A nanobody against a Streptomyces cytochrome P450

The starting design is a nanobody that sits across helices of a cytochrome P450 from Streptomyces boncukensis, possibly just one domain of it.

Target: MTLMTIPEDPHMRARRDVTAALLLAEHQPGPDPTARALCRLRADVAELLPEAQQAAERLPADTRRRDVGLSSVAFARRLLRTGPTGSPADRLRIWAKTTTVLLTYTERKGP

Starting design: QVQLVESGGGLVQAGDSLTLSCAASGRTVILLAMGWFRQHPGKEREFVASIILLNGATYYADSVKGRFTISRDDVKNMVYLQMNSLKPEDTAVYYCAAYPRPADDDNPENYDYWGQGTQVTVSS

Computed backbone of the complex, before any changes:
Amino acid sequence: MTLMTIPEDPHMRARRDVTAALLLAEHQPGPDPTARALCRLRADVAELLPEAQQAAERLPADTRRRDVGLSSVAFARRLLRTGPTGSPADRLRIWAKTTTVLLTYTERKGP
Amino acid sequence: QVQLVESGGGLVQAGDSLTLSCAASGRTVILLAMGWFRQHPGKEREFVASIILLNGATYYADSVKGRFTISRDDVKNMVYLQMNSLKPEDTAVYYCAAYPRPADDDNPENYDYWGQGTQVTVSS
């Protein structure tokens, strides 16, 4: 018996979870799909956060991109501790935005 | 695709105030930043103001600091530019712009989506 499974790339999973959450938020989400999407995005943020922080810290001092990266990491860390407020759609959008920002810093955007 | 529609432009007198609005609509795309640029006749577009949509951080060109305020309404997907103490040199076409992955939010080449522009004319 040969094990042929390869773990999914965390970045690809996070991008898929963001897309699904945004579609769900647009269509008045029910409680069960919403809870599952929130749970997946929370896990995605937690997994991406250390890499995003290191990436932002490596950016040149006194750049707007570095400032945005570090402030976004701080926002994400607070979100993990306290959770978002608002309607189900608001919570989905906040988690999706946070995940997307972290992905931007972890995906290496070359010149 | 994201569609951006500006409104609120017009003719005003020096010293007046004016609020520009930008409505974002379209497919489910996360926008990381939105901003305003302006273009004087015969000149390149210049940065006016931007807002980071995750955390609300704002940035302004030196020429408008203290006079202009950018803000947002996430529920309505709207971004606003409150322009106070308008001067004739503020006369320009104002463009709303949005970026799903900003590198530098004061560089127009980094913005993927643009409105058609709204004219602001400030008479002396």

All structures and binding effects here come from computation, not from the bench. Numbering runs sequentially along each chain, without an antibody scheme.

In the binder's CDR1, Thr28 and Ile30 lie against target Leu22, and Leu32 meets target Val101. In CDR2, Ile52 and Tyr59 cover target Val68, Asn55 hydrogen-bonds to target Ser71, and Leu54 nestles among target Ser72, Phe75, Lys97, Thr98 and Val101. CDR3 adds a salt bridge from Asp105 to target Arg64.

1. Is the binder weaker or stronger with Asn55Thr? Stronger, by prediction, and it becomes the current lead. This CDR2 position trades its hydrogen bond to target Ser71 for packing, which threonine's methyl group may suit. Meanwhile, the salt bridge to target Arg64 passes from binder Asp105 to Asp106.

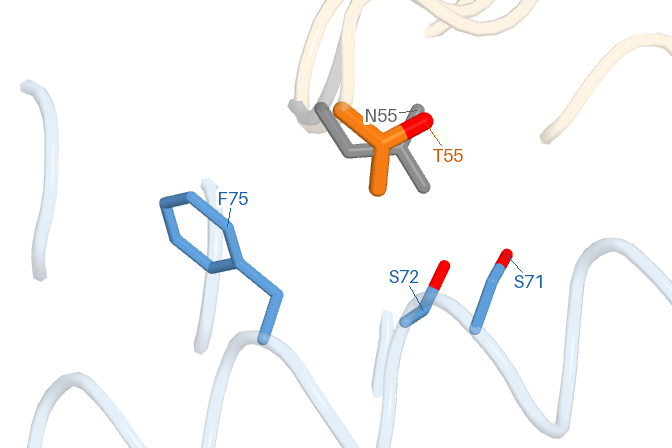
Asn55Thr beside target Ser71, Ser72 and Phe75, with the old side chain gray, the new one orange and target residues blue. Only one of the repeated predictions is pictured each time, with dashes for its possible hydrogen bonds; the text follows the consensus of the predictions, so the two can differ.

2. What is the verdict on Leu53Phe/Asp106Lys: tighter, looser or the same binding? Looser, as modelled. Binder position 53 still only grazes target Lys97, while 106 swaps its salt bridge with target Arg64 for a neighboring like charge. Repulsion is a plausible cost, though the edits are not separated.

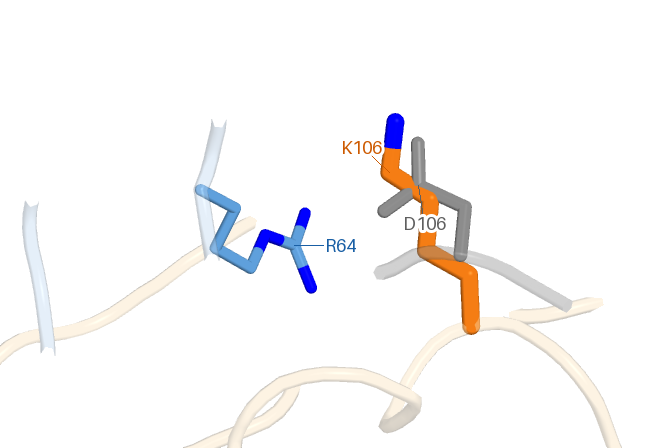
Asp106Lys beside target Arg64.

3. Which label fits Leu31Ile/Asn107Gly: beneficial, detrimental or neutral? About neutral, in the prediction, and neither edit is kept. Binder Leu31 gives up only a faint touch on target Lys97, and position 107 has no lasting contact either way. Binder Arg27 also comes near the like-charged target Arg93.

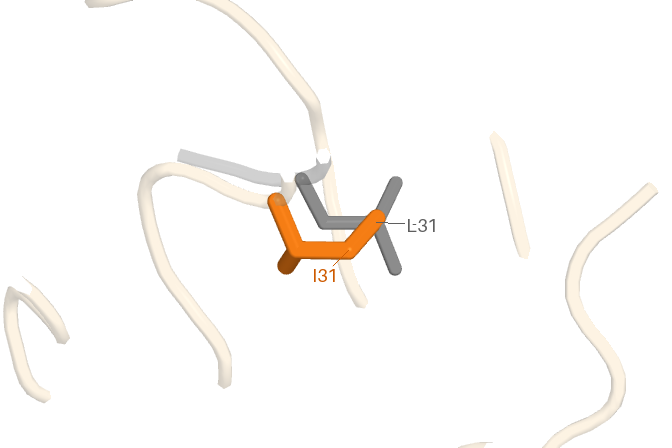
Leu31Ile, with no target residue near enough to draw.

4. Weaker or stronger with Thr28Pro/Ile30Leu? Predicted to be far stronger, making this the current lead. The pose shifts and binder residue 30 withdraws from target Leu22, where binder Val29 now packs. The backbones of binder Pro28, Val29 and Leu31 all hydrogen-bond to target Lys97. This rearranged CDR1 seems to outweigh contacts lost by binder Tyr59 and Asp106.

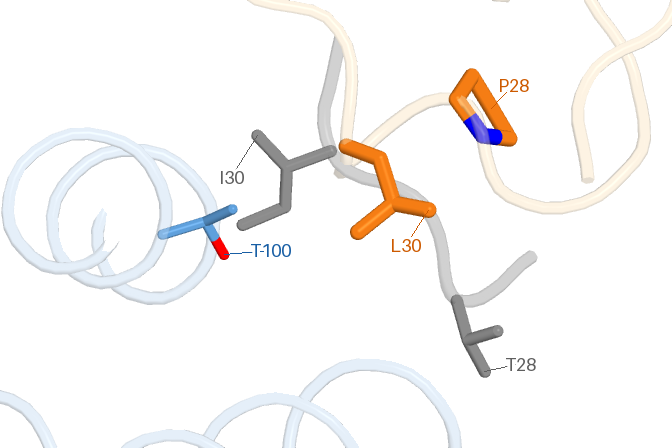
Thr28Pro/Ile30Leu near target Thr100, with the old binder laid onto the new pose.

5. Does Leu31Ile alone now give tighter, looser or unchanged binding? Far looser, as computed. The pose moves, and all three CDR1 backbone bonds to target Lys97 go. Isoleucine branches close to the backbone, which may matter now that this part of the loop is bonded to the target.

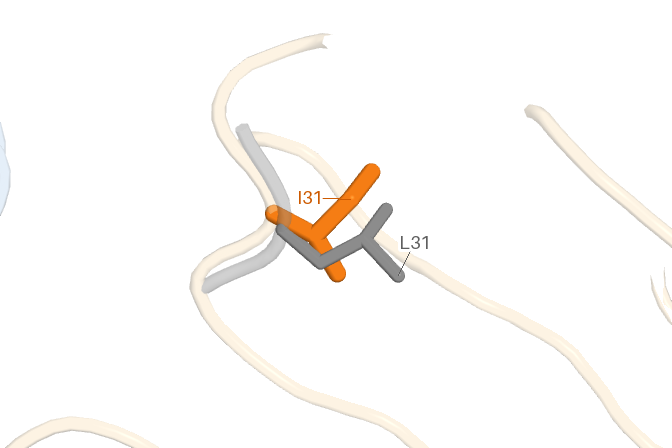
Leu31Ile, with the old binder laid onto the new pose and no target residue in range.

6. Is Leu54Phe/Pro102Gly beneficial, detrimental or neutral? Highly detrimental, by prediction. No reliable pose emerges, so only the old contacts offer clues. Phenylalanine may overfill the site between target Phe75 and Val101, while glycine removes a CDR3 ring that rests on target Thr104 and Tyr105.

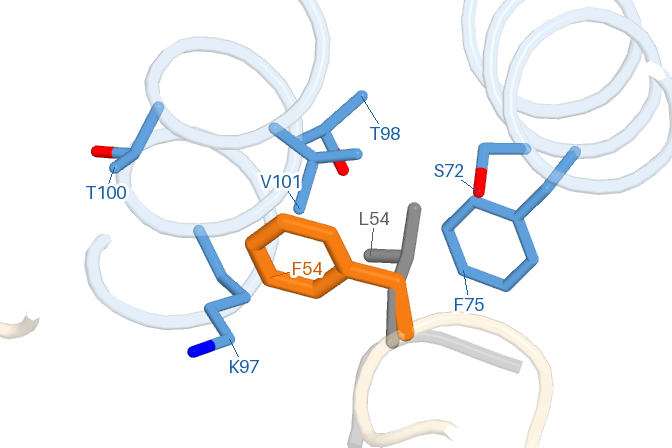
Leu54Phe laid onto the earlier pose, among target Ser72, Phe75, Lys97 and Val101.

7. Does Leu32Phe make a weaker or a stronger binder? A much weaker one, in the model. The ring keeps target Val101 and Tyr105 and adds Val68, but binder Asp104 loses its hydrogen bonds to the target backbone at Arg64 and Arg65. Extra bulk in CDR1 may unseat CDR3.

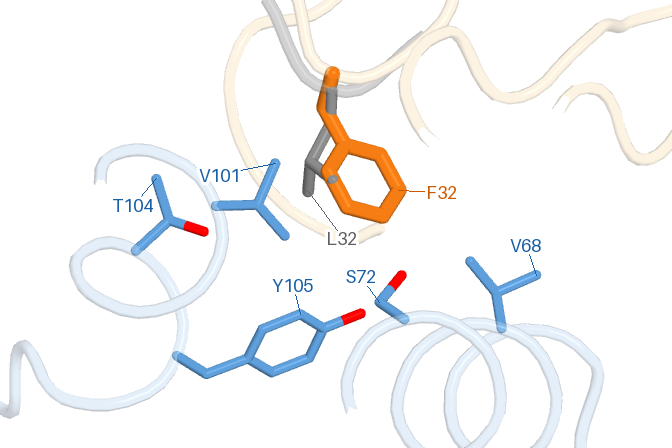
Leu32Phe among target Val68, Val101 and Tyr105.

8. Tighter, looser or the same with the reversal Pro28Thr? Much looser is the prediction. Threonine merely brushes target Glu26, the pose shifts, and CDR1 loses its backbone bonds to target Lys97. Proline therefore matters in its own right, probably because its ring restrains the loop.

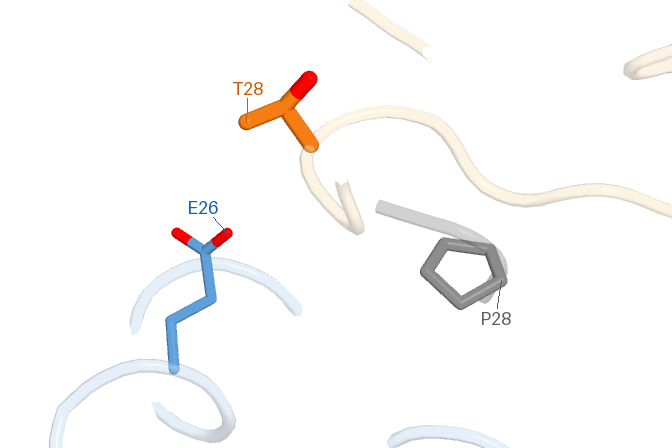
Pro28Thr near target Glu26, with the old binder laid onto the new pose.

9. Would you call Leu53Tyr beneficial, detrimental or neutral? Strongly detrimental, as computed. Tyrosine leans on target Lys97, which leucine hardly reaches, but binder Pro28 loses its bond to that lysine, and binder Leu32 and Asp104 lose some packing. The ring may crowd a residue that CDR1 already uses.

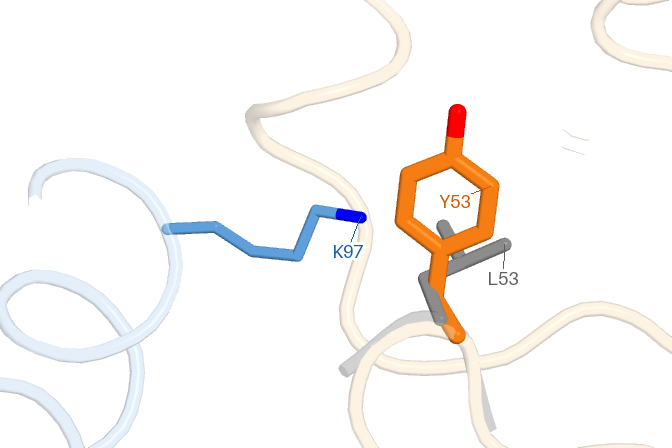
Leu53Tyr beside target Lys97.

10. Is binding weaker or stronger with Leu54Glu/Thr55Phe? It is expected to be far weaker, and the pose is uncertain. Glutamate would put a charge where leucine meets the nonpolar target Phe75 and Val101, and phenylalanine adds bulk where threonine makes only light contact. Either could be responsible.

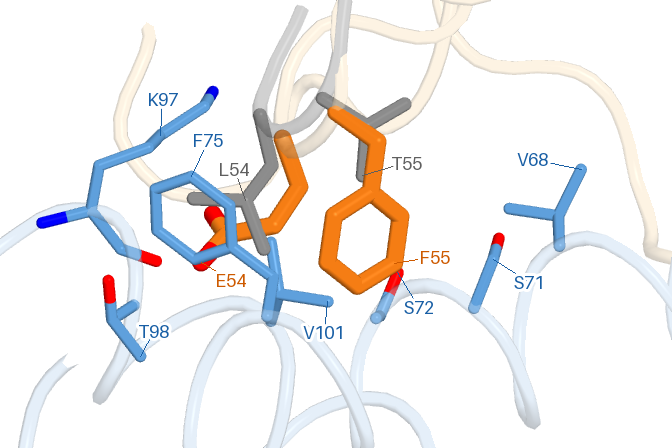
Leu54Glu/Thr55Phe laid onto the earlier pose, near target Ser71, Phe75 and Val101.

11. How should we judge Arg27Gln/Ile52Pro: tighter, looser or the same? Far looser, by prediction. Binder position 27 loses a slight touch on target Thr19, and 52 still meets target Val68. Yet the pose shifts, and binder Pro28 and Val29 lose their bonds to target Lys97. Proline may distort CDR2, but the local contacts do not settle the cause.

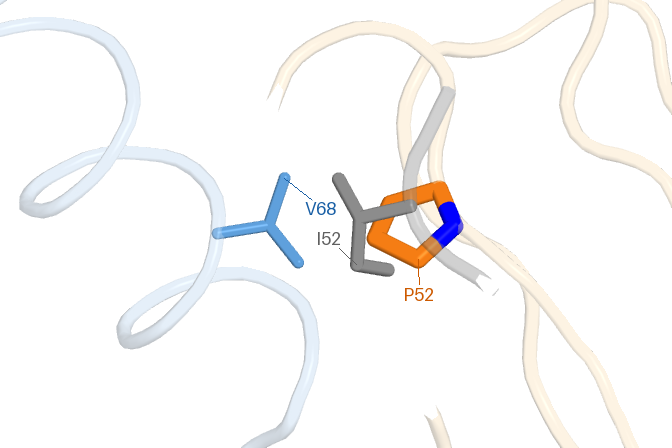
Ile52Pro beside target Val68.

12. Beneficial, detrimental or neutral: the reversal Leu30Ile? Very detrimental, as modelled. Isoleucine packs more extensively than leucine, against target Leu22, Ala96, Lys97 and Thr100. However, binder Val29 leaves target Leu22 and, like binder Pro28, loses its bond to target Lys97. Position 30 apparently gains contact at its neighbors' expense.

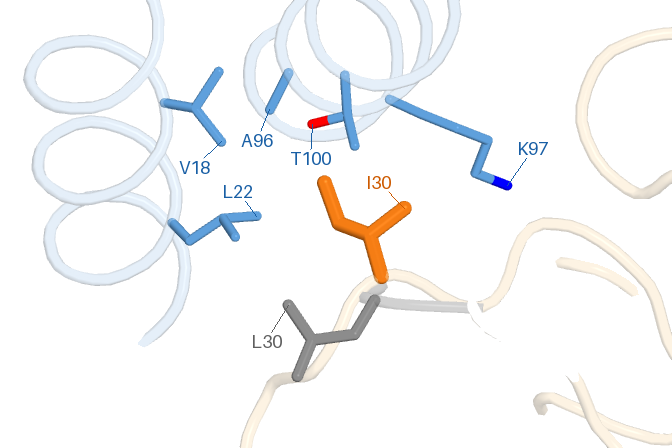
Leu30Ile near target Leu22, Ala96, Lys97 and Thr100, with the old binder laid onto the new pose.

13. Is the variant with Leu30Thr/Pro100Arg weaker or stronger? Stronger, as computed, and it becomes the current lead. Before and after, binder position 30 only skims target Thr100, and binder position 100 only skims target Thr104. Binder Pro28 even loses its bond to target Lys97. The contacts do not explain the gain, and neither edit can claim it alone.

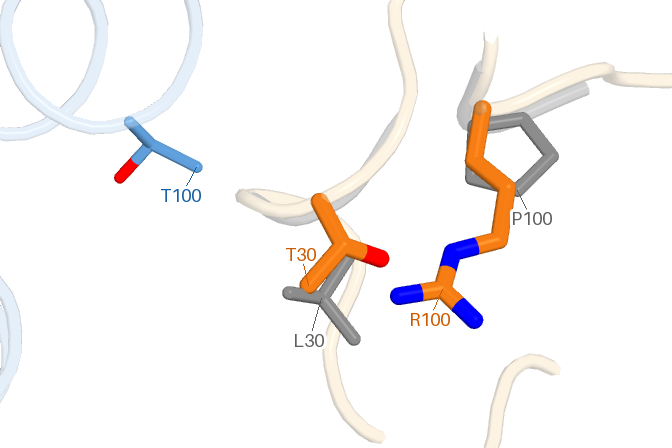
Leu30Thr/Pro100Arg, shown with target Thr100.

14. Does Val29Thr/Leu53Met leave binding tighter, looser or the same? Looser, in the prediction. Binder Met53 gains a backbone bond to target Lys97, and binder Asp74 a salt bridge to it, but binder residues 29 and 31 lose their bonds there. The more polar Thr29 keeps only target Leu22. The lysine's new partners seem a poor substitute for CDR1.

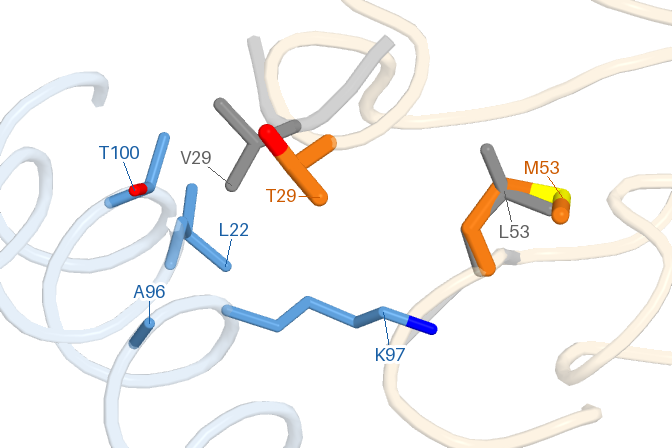
Val29Thr/Leu53Met near target Leu22, Ala96, Lys97 and Thr100.

15. Which describes Leu53Arg: beneficial, detrimental or neutral? Severely detrimental, by computation. A glancing contact with target Lys97 becomes a meeting of two positive charges, and the binder adopts a different pose, plausibly through repulsion.

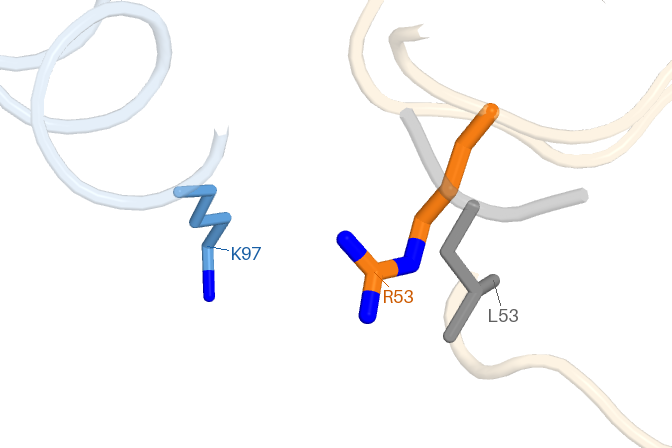
Leu53Arg beside target Lys97.

16. Weaker or stronger with Leu54Phe/Arg100Val? Predicted to be much weaker, with no dependable pose. Binder Arg100 has little contact to lose, whereas Leu54 is closely surrounded. Both variants carrying Phe54 fare badly, which suggests a size limit, although neither isolates that edit.

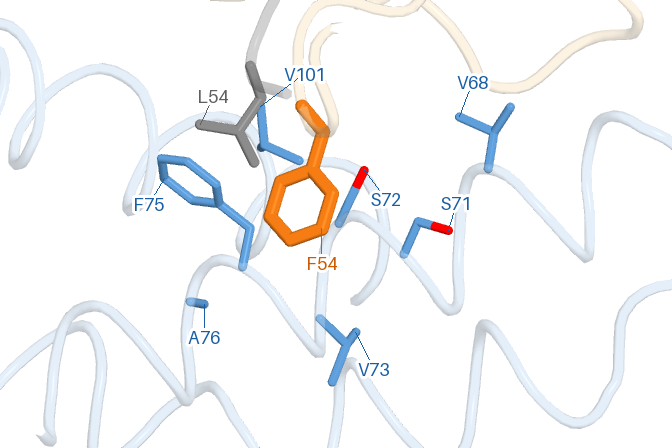
Leu54Phe laid onto the earlier pose, near target Val68, Ser72, Phe75 and Val101.

The best design overall is variant 13, which carries Thr28Pro/Ile30Thr/Asn55Thr/Pro100Arg and is predicted, with a confidently modelled interface, to bind far better than the start.

Final design: QVQLVESGGGLVQAGDSLTLSCAASGRPVTLLAMGWFRQHPGKEREFVASIILLTGATYYADSVKGRFTISRDDVKNMVYLQMNSLKPEDTAVYYCAAYRRPADDDNPENYDYWGQGTQVTVSS

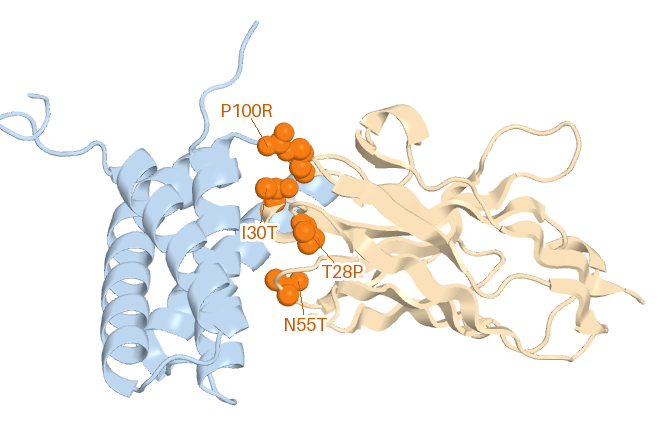
The whole final complex, with the target pale blue, the binder pale orange and side chains that differ from the start as orange spheres.

So what does this target want? The predictions favor a CDR1 that offers the backbones of Val29 and Leu31 to target Lys97, with Val29 on target Leu22, proline at binder position 28, and threonine or leucine at 30. They favor medium-sized aliphatic side chains at the center, with binder Leu32 on target Val101, binder Ile52 on target Val68 and binder Leu54 beside target Phi, flanked by a compact threonine at 55. In CDR3, the favored design matches charges: Asp104 and Asp105 pair with target Arg65 and Arg64, and binder Arg101 with target Glu107, while binder Pro102 rests on target Tyr105.

In this pose, the predictions disfavor isoleucine at binder positions 30 and 31, aromatic bulk at 32 and 53, and positive charge facing target Lys97. Less certainly, because the edits come in pairs, they also disfavor proline at binder position 52, a ring or an acid at 54, and lysine facing target Arg64.